User: I'm studying a nanobody aimed at the PDZ domain of bovine harmonin, and I'd like to learn what makes a design better against it. These are the two chains.
Target, harmonin PDZ domain: DVRLLRVKKEGALDLALEGGVDSPIGKVVVSAVYEGGAAERHGGIVKGDEIMAINGKIVTDYTLAEAEAALQKAWNQGDWIDLVV
Binder, starting nanobody: QVQLQESGGGLVQPGGSLRLSCIASGRTSSIAIAGWFRQVPGKERTFVSGITWDTGTTYYVNSVKGRFTISRDRAKNTVYLQMNSLKPEDTAVYYCAALLDGERYNYWGQGTQVTVSS

This is the structural model for those sequences.
């Protein structure tokens, strides 16, 4: 189920993450897709998906904090973000 | 509505090289991102490399960075993966994938087997 996604920027992303390389999960995963946000409107992202890359940066060895920062940085630039999940 | 066809796989010794090609046909003007994935039998398919169609920005997982090079030729609607310094752990079926602008689902090729064996 690994795949390429492009999420268009409309309002807040509203995508929550958990895990990280220094957690029991050991990988960055989606913990929630909040109602009304861009991630929900996209429709292709669900709770439990692993986030492998954000705008070309591989995040599989990131801590949660690093992954959240990368996601925020990506969301603050351009008209969309590209993900590998 | 895009069709993808991979070629270039085969059997090669460790340290060898292969070049994979993926030819796209159909609604190729709408391609936004193309990439390569690989799957070892009994395991989930994993991401290898990607490229944005318009800008040519390249993405590589750490295990292949420096050894693999993705490229595309927009005039030929073709994506390439140059694989150098191959290792036994690179053995997999390699799949080409494309995301079309505005779509949520990827299109996939049928896969090409790469076997790296001494």
């Amino acid at each position: 189920d690994v795949r390429l996604l492009r999420v268009k920027k409309e309002g807040a992303l509203d995508l929550a993450l958990e895990g990280g390389v220094d957690s029991p999960i050991g990988k960055v995963v989606v913990s929630a897709v909040y109602e009304g946000g861009a991630a929900e409107r996209h429709g292709g992202i669900v709770k439990g998906d692993e986030i492998m890359a954000i705008n070309g940066k591989i995040v599989t060895d990131y801590t949660l904090a690093e992954a959240e920062a990368a996601l925020q940085k990506a969301w603050n630039q351009g008209d969309w973000i590209d993900l590998v999940v | 509505q895009v069709q993808l066809q991979e070629s270039g796989g085969g059997l090669v010794q460790p340290g060898g090289s292969l070049r994979l090609s993926c030819i796209a046909s159909g609604r190729t003007s709408s391609i936004a991102i193309a990439g390569w994935f690989r799957q070892v039998p009994g395991k989930e398919r994993t991401f290898v490399s990607g490229i944005t169609w318009d800008t040519g920005t390249t993405y590589y997982v750490n295990s292949v960075k420096g050894r693999f090079t993705i490229s595309r030729d927009r005039a030929k609607n073709t994506v390439y993966l140059q694989m150098n310094s191959l290792k036994p752990e690179d053995t997999a079926v390699y799949y080409c994938a494309a995301l079309l602008d505005g779509e949520r689902y990827n299109y996939w090729g049928q896969g090409t087997q790469v076997t790296v064996s001494s």
How does the binder sit?

Model: Residue numbers simply count along each chain. In the starting model, the nanobody lies against the target's first strand, Arg3 to Arg6, and reaches neighbouring residues. From CDR1, Ile33 packs against the target's Leu4 and Asp82. From CDR2, Tyr59 covers the target's Asn55 and Gly56. In CDR3, Leu99 lies along Leu4, Leu5 and Arg6; the Arg104 side chain hydrogen-bonds to the backbone of His42; and the Asn106 side chain does the same with Leu4. The framework contributes too: Phe37 packs on Val2, Arg3 and Leu4, Arg45 on Val2, and Phe47 on Ile58 and Val84.

The structures are predicted, and each effect is inferred by comparing computed scores for the modelled interfaces, so nothing here has been measured.

User: Start with a double substitution: Ala32 to Glu in CDR1 and Asp101 to Gln in CDR3. What happens?

Model: Both old residues only brush the target's Arg6. The new design ranks far worse, so the starting design stays the best so far. The model no longer places the binder with confidence, leaving no new contacts to read. Asp101 offers a negative charge near positive Arg6 and Gln doesn't, which may matter, but the pair can't be separated.

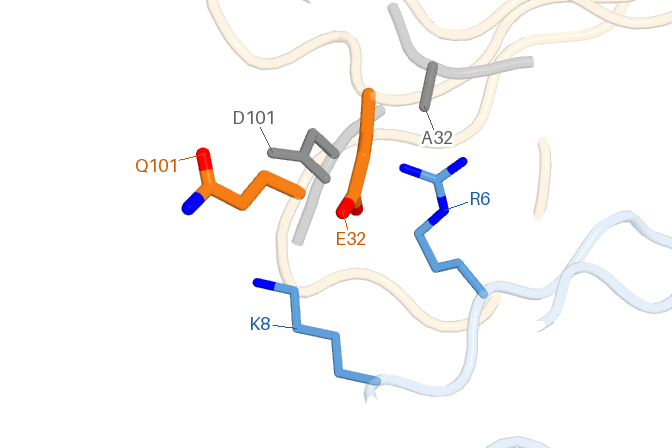
Binder substitutions Ala32 to Glu and Asp101 to Gln near the target's Arg6 and Lys8, with old side chains gray, new ones orange and target residues blue. The close-ups each come from a single predicted structure, whose polar contacts are dashed; the text goes by what most predictions agree on, which may be fewer bonds.

User: Now Leu100 to Ile and Glu103 to Asp, both in CDR3?

Model: Neither original side chain has a lasting contact with the target. This design ranks better and becomes the best so far. Ile100 still touches nothing steadily, Asp103 comes just within reach of the target's His42, and Arg45 loses its packing on Val2. Those contacts don't explain the gain.

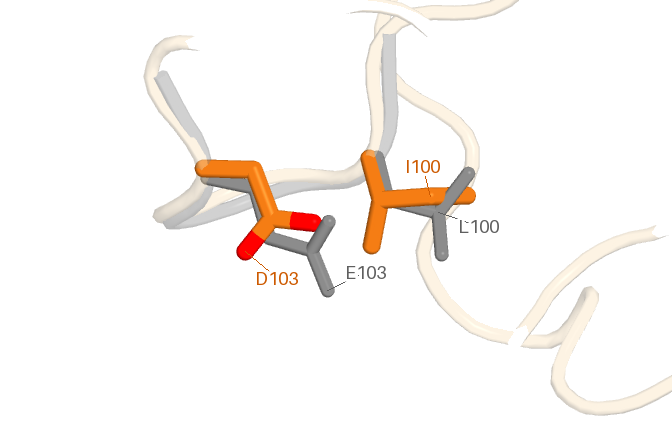
Binder substitutions Leu100 to Ile and Glu103 to Asp, with no target residue close enough to draw.

User: On that design, try Ile33 to Leu in CDR1 with Thr52 to Ile in CDR2.

Model: Ile33 packs on the target's Leu4 and Asp82, while Thr52 grazes Asp82. Together the substitutions are expected to help, and both are carried forward. Leu33 keeps the same two neighbours, and Ile52 lightly reaches Arg6 as well as Asp82. Arg45 regains Val2 and Arg104 packs on His42, though Tyr59 and Arg104 each lose a hydrogen bond to target backbone. A likely reason is the extra greasy surface at position 52, but neither change is tested alone.

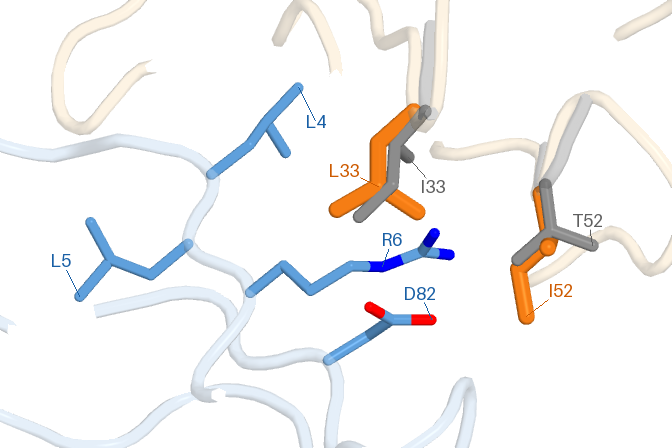
Binder substitutions Ile33 to Leu and Thr52 to Ile beside the target's Leu4, Leu5, Arg6 and Asp82.

User: What about Leu33 to Tyr plus Tyr59 to Asn?

Model: Leu33 sits on the target's Leu4 and Asp82; Tyr59 now packs on Ala53, Gly56 and Val84. The prediction is much worse, and the best design so far is unchanged. No reliable arrangement emerges. Asn is smaller and more polar than Tyr, so it probably covers that second patch poorly, but the bulkier Tyr33 could be equally to blame.

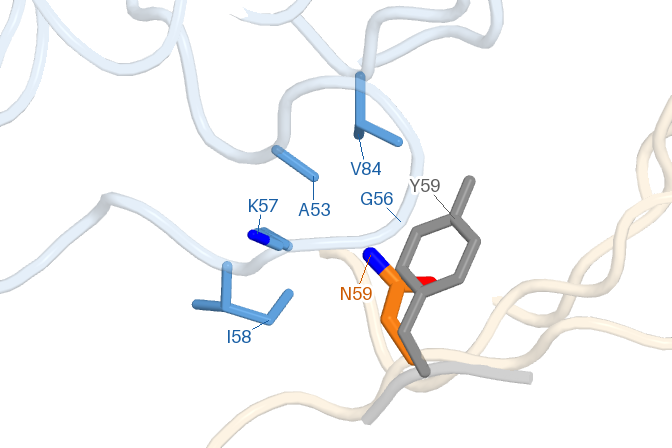
Binder substitution Tyr59 to Asn, laid onto the earlier design's pose near the target's Ala53, Gly56, Lys57, Ile58 and Val84.

User: Ile100 back to Leu, with Tyr105 to Glu?

Model: Neither CDR3 residue holds a steady contact with the target. The design ranks about level with the best so far, which is kept. The replacements don't touch the target steadily either, and that fits the flat result: these side chains seem to lie outside the working interface.

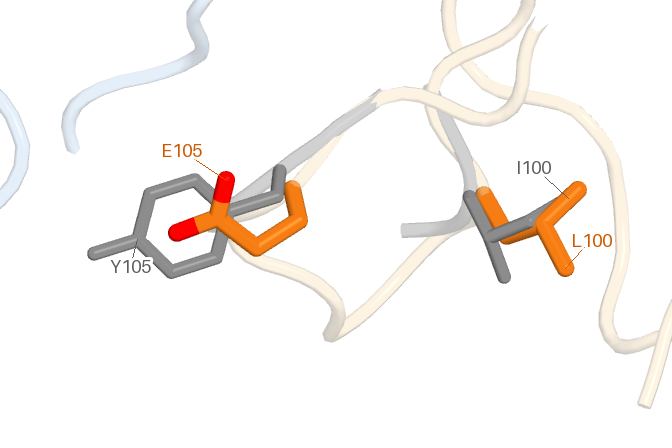
Binder substitutions Ile100 to Leu and Tyr105 to Glu, with no target residue close enough to draw.

User: Then Tyr59 to Gly and Leu99 to Ile?

Model: Tyr59 packs on the target's Ala53, Gly56 and Val84, and Leu99 on Leu4, Leu5 and Arg6. This pair is expected to hurt badly, so neither substitution is kept. The model can't settle on a placement. Gly has no side chain with which to replace Tyr's packing, a plausible cause, although the part played by Ile99 remains open.

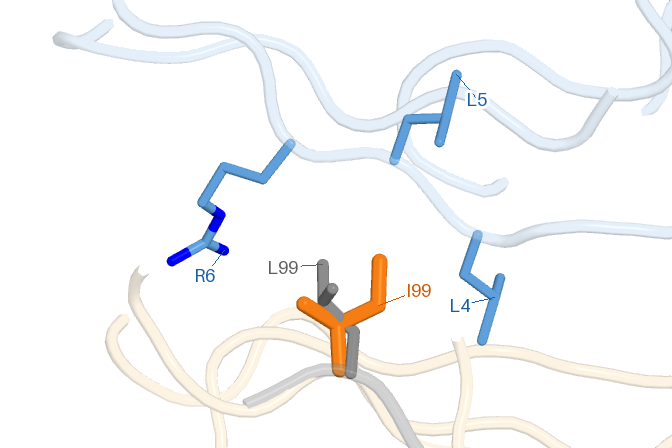
Binder substitution Leu99 to Ile beside the target's Leu4, Leu5 and Arg6.

User: Leu33 to Arg, on its own?

Model: Here the old side chain packs on the target's Leu4 and Asp82. The ranking falls a long way, and Leu33 stays. Confidence in the placement is lost as well. One might hope for Arg to pair with acidic Asp82, but a long, charged side chain is probably a poor replacement for Leu beside greasy Leu4.

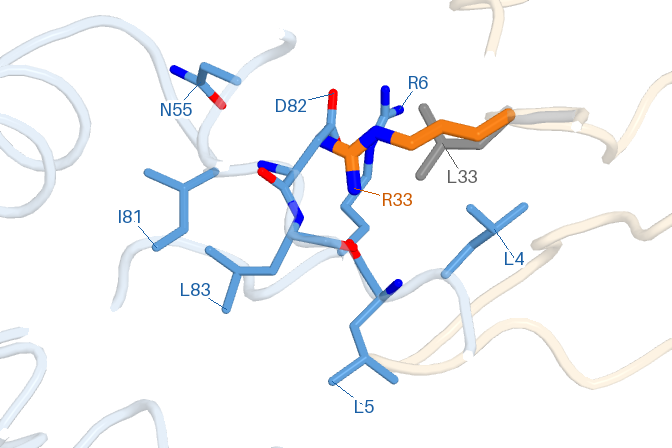
Binder substitution Leu33 to Arg, laid onto the earlier design's pose near the target's Leu4, Leu5, Arg6, Asn55, Ile81, Asp82 and Leu83.

User: And Asn106 to Leu, also alone?

Model: Asn106 packs on the target's Arg3 and Leu4, and its side chain hydrogen-bonds to Leu4's backbone. Far worse is the verdict, so Asn106 remains. The modelled complex becomes uncertain. Leu is similar in size but can't make that side-chain hydrogen bond, which is the likeliest loss.

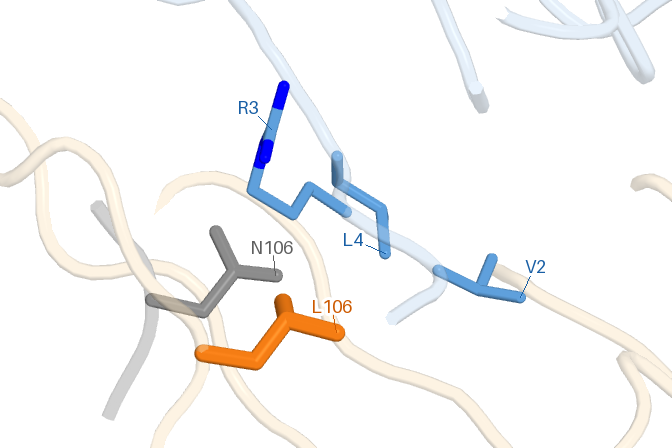
Binder substitution Asn106 to Leu beside the target's Val2, Arg3 and Leu4.

User: Leu33 to Tyr again, now with Leu99 to Val?

Model: These two Leu residues both pack on the target's Leu4; Leu33 also meets Asp82, and Leu99 meets Leu5 and Arg6. The combination ranks far worse and is dropped. Again there is no trustworthy placement. Val99 is shorter than Leu and may fill less space along the strand, but Tyr33 changes at the same time, so the blame can't be assigned.

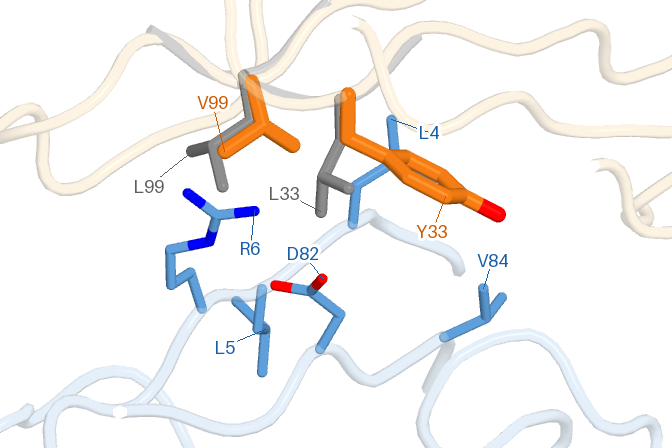
Binder substitutions Leu33 to Tyr and Leu99 to Val, laid onto the earlier design's pose near the target's Leu4, Leu5, Arg6, Asp82 and Val84.

User: How about Leu99 to Ile with Asn106 to Asp?

Model: Leu99 lies on the target's Leu4, Leu5 and Arg6, while Asn106 packs on Arg3 and Leu4 and bonds to Leu4's backbone. A large drop is predicted, leaving the best design so far in place. The interface can't be modelled confidently. Asp is close to Asn in size but adds a negative charge and lacks Asn's amide group, a possible reason that can't be isolated from Ile99.

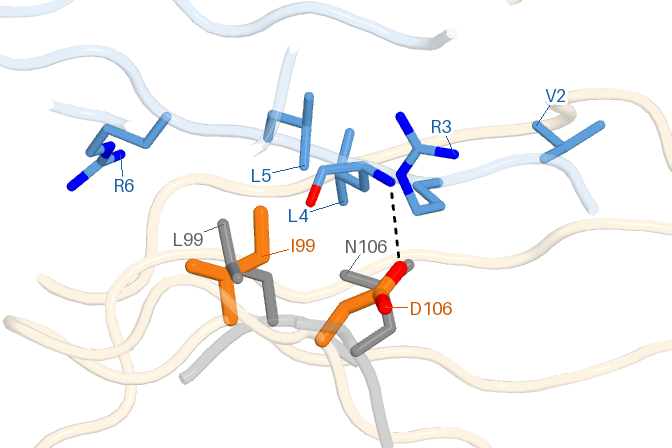
Binder substitutions Leu99 to Ile and Asn106 to Asp beside the target's Val2, Arg3, Leu4, Leu5 and Arg6.

User: Leu33 to His?

Model: Leu33 touches the target's Leu4 and Asp82. His at this position is expected to hurt a great deal, so Leu is retained. This time the contacts survive: His33 packs on the same two residues, and only Arg45's packing on Val2 disappears. A more polar side chain may suit Leu4 less well, but the listed contacts don't account for so large a fall.

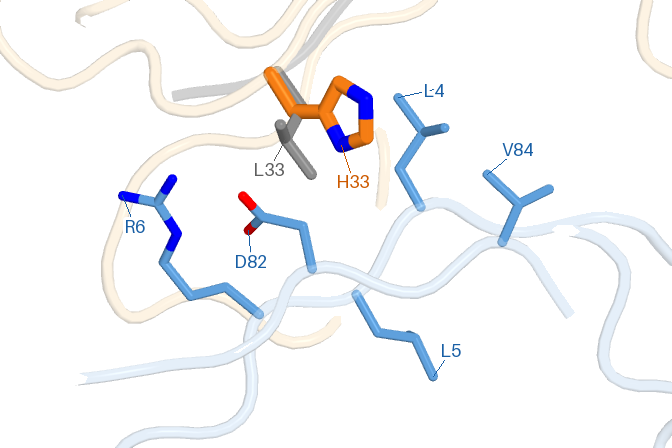
Binder substitution Leu33 to His beside the target's Leu4, Leu5, Arg6, Asp82 and Val84.

User: Asn106 to Gly?

Model: Asn106's side chain packs on the target's Arg3 and Leu4 and hydrogen-bonds to Leu4's backbone. Without it, the design ranks far worse, and Asn106 is kept. Gly106 still forms a hydrogen bond with Leu4, but backbone to backbone. The binder shifts: Leu33 leaves Leu4 and Asp82 for the target's Gly56, Phe37 reaches Val84, and Phe47 trades Val84 for Ala53. Asn's side chain probably helps hold the preferred placement.

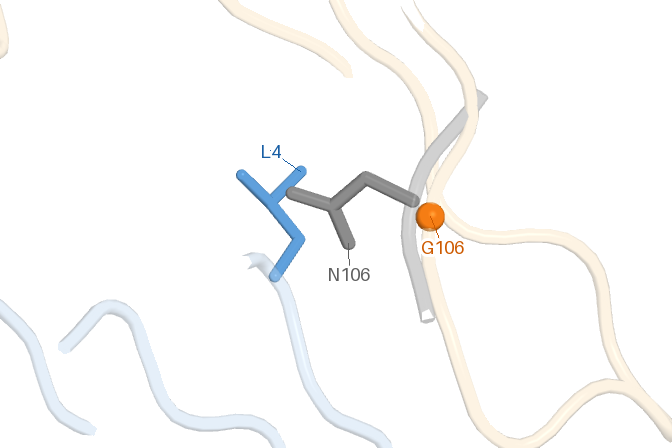
Binder substitution Asn106 to Gly beside the target's Leu4, with the old binder laid onto the new pose.

User: Tyr59 to Leu together with Asn106 to Val?

Model: Tyr59 covers the target's Ala53, Gly56 and Val84; Asn106 packs on Arg3 and Leu4 and bonds to Leu4's backbone. The pair ranks far worse and goes no further. The model gives no dependable placement. Val can't supply Asn's side-chain hydrogen bond, a likely contributor, while the effect of Leu59 stays hidden.

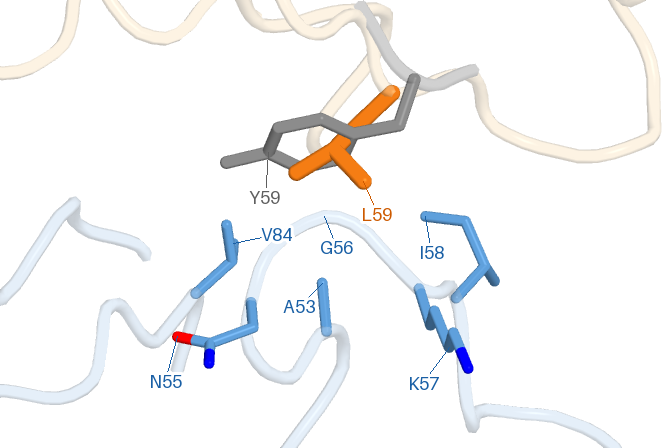
Binder substitution Tyr59 to Leu, laid onto the earlier design's pose near the target's Ala53, Asn55, Gly56, Lys57, Ile58 and Val84.

User: Would Leu33 to Phe be different, since Phe is greasy too?

Model: Leu33's partners are the target's Leu4 and Asp82. Phe also ranks far worse, and the best design so far stands. The predicted placement becomes unreliable. Since Phe keeps the greasy character, its larger, rigid ring is the likelier problem.

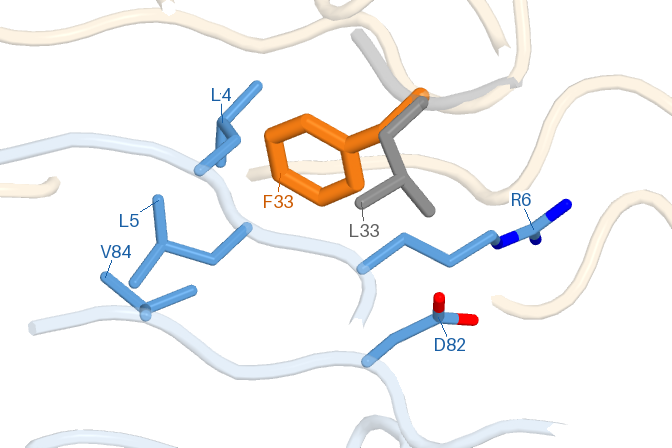
Binder substitution Leu33 to Phe, laid onto the earlier design's pose near the target's Leu4, Leu5, Arg6, Asp82 and Val84.

User: Ile52 to Arg, with Ile100 to Leu?

Model: Ile52 lightly touches the target's Arg6 and Asp82; Ile100 has no steady contact. The result is far worse, so both Ile residues stay. Arg52 does gain a salt bridge with Asp82 and a hydrogen bond to Asn55, but it also sits close to Arg6, where like charges repel. That repulsion may outweigh the gains. Leu100 is a less likely culprit, having appeared earlier in a design that ranked level.

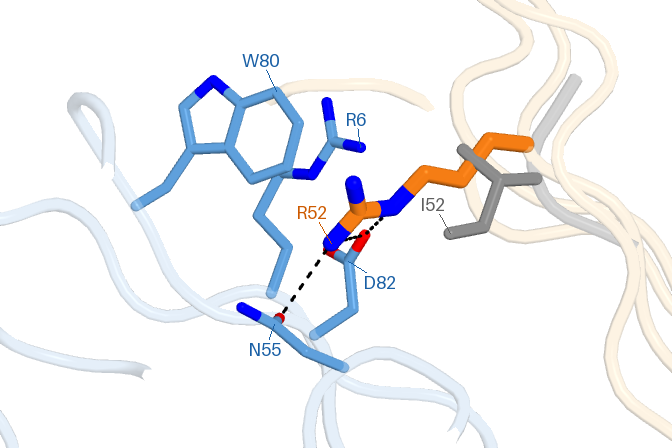
Binder substitution Ile52 to Arg beside the target's Arg6, Asn55, Trp80 and Asp82.

User: And the binder's own Gly56 to Asn, in CDR2?

Model: The binder's Gly56 makes no steady contact with the target. The substitution ranks better and is carried forward. Asn56 doesn't settle on the target either, but its neighbours gain: Ile52 packs on the target's Asn55, and Tyr59 adds Ile58. The benefit may therefore be indirect, through the loop, though the contacts don't show how.

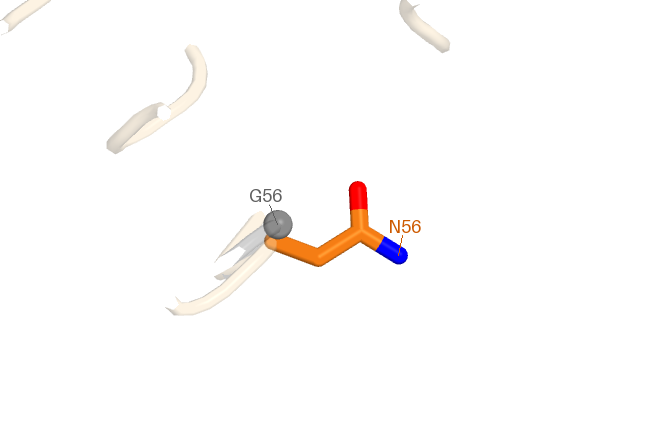
Binder substitution Gly56 to Asn, with no target residue close enough to draw.

User: Where does that leave the best design overall?

Model: That last design is the overall best, and it ranks far better than the starting one. It carries Leu33, Ile52, Asn56, Ile100 and Asp103.
Final nanobody: QVQLQESGGGLVQPGGSLRLSCIASGRTSSIALAGWFRQVPGKERTFVSGIIWDTNTTYYVNSVKGRFTISRDRAKNTVYLQMNSLKPEDTAVYYCAALIDGDRYNYWGQGTQVTVSS

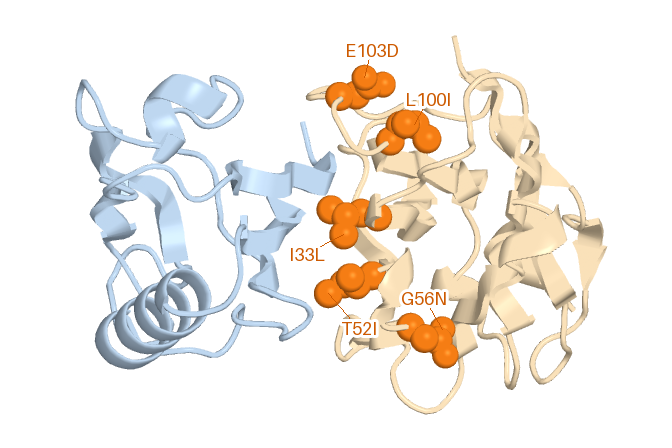
The whole final complex, with the target pale blue, the binder pale orange and the side chains that differ from the start as orange spheres.

User: So what does this target want from a binder?

Model: The predictions favor a compact, greasy side chain at position 33, against the target's Leu4 and Asp82. Leu does best there; Arg, His and Phe each fail alone, and Tyr fails in two pairs. They also favor Asn at 106, whose side chain packs on Arg3 and Leu4 and bonds to Leu4's backbone. Leu and Gly fail alone, and Asp and Val fail in pairs.

Keeping Tyr59 over Ala53, Gly56, Ile58 and Val84, and Leu99 along Leu5 and Arg6, looks prudent, but their replacements were only tried in combinations. At 52, greasy Ile looks preferable to Arg, whose charge sits near Arg6. Phe37, Arg45, Phe47 and Arg104 also contact the target, but they were never varied, so their importance is untested.

Avoid bulk or charge at 33, and don't assume that a new salt bridge or a preserved contact means a better design. Away from direct contact, positions 56, 100, 103 and 105 leave more room to explore: changes there ranked level or better, except when Leu100 accompanied Arg52.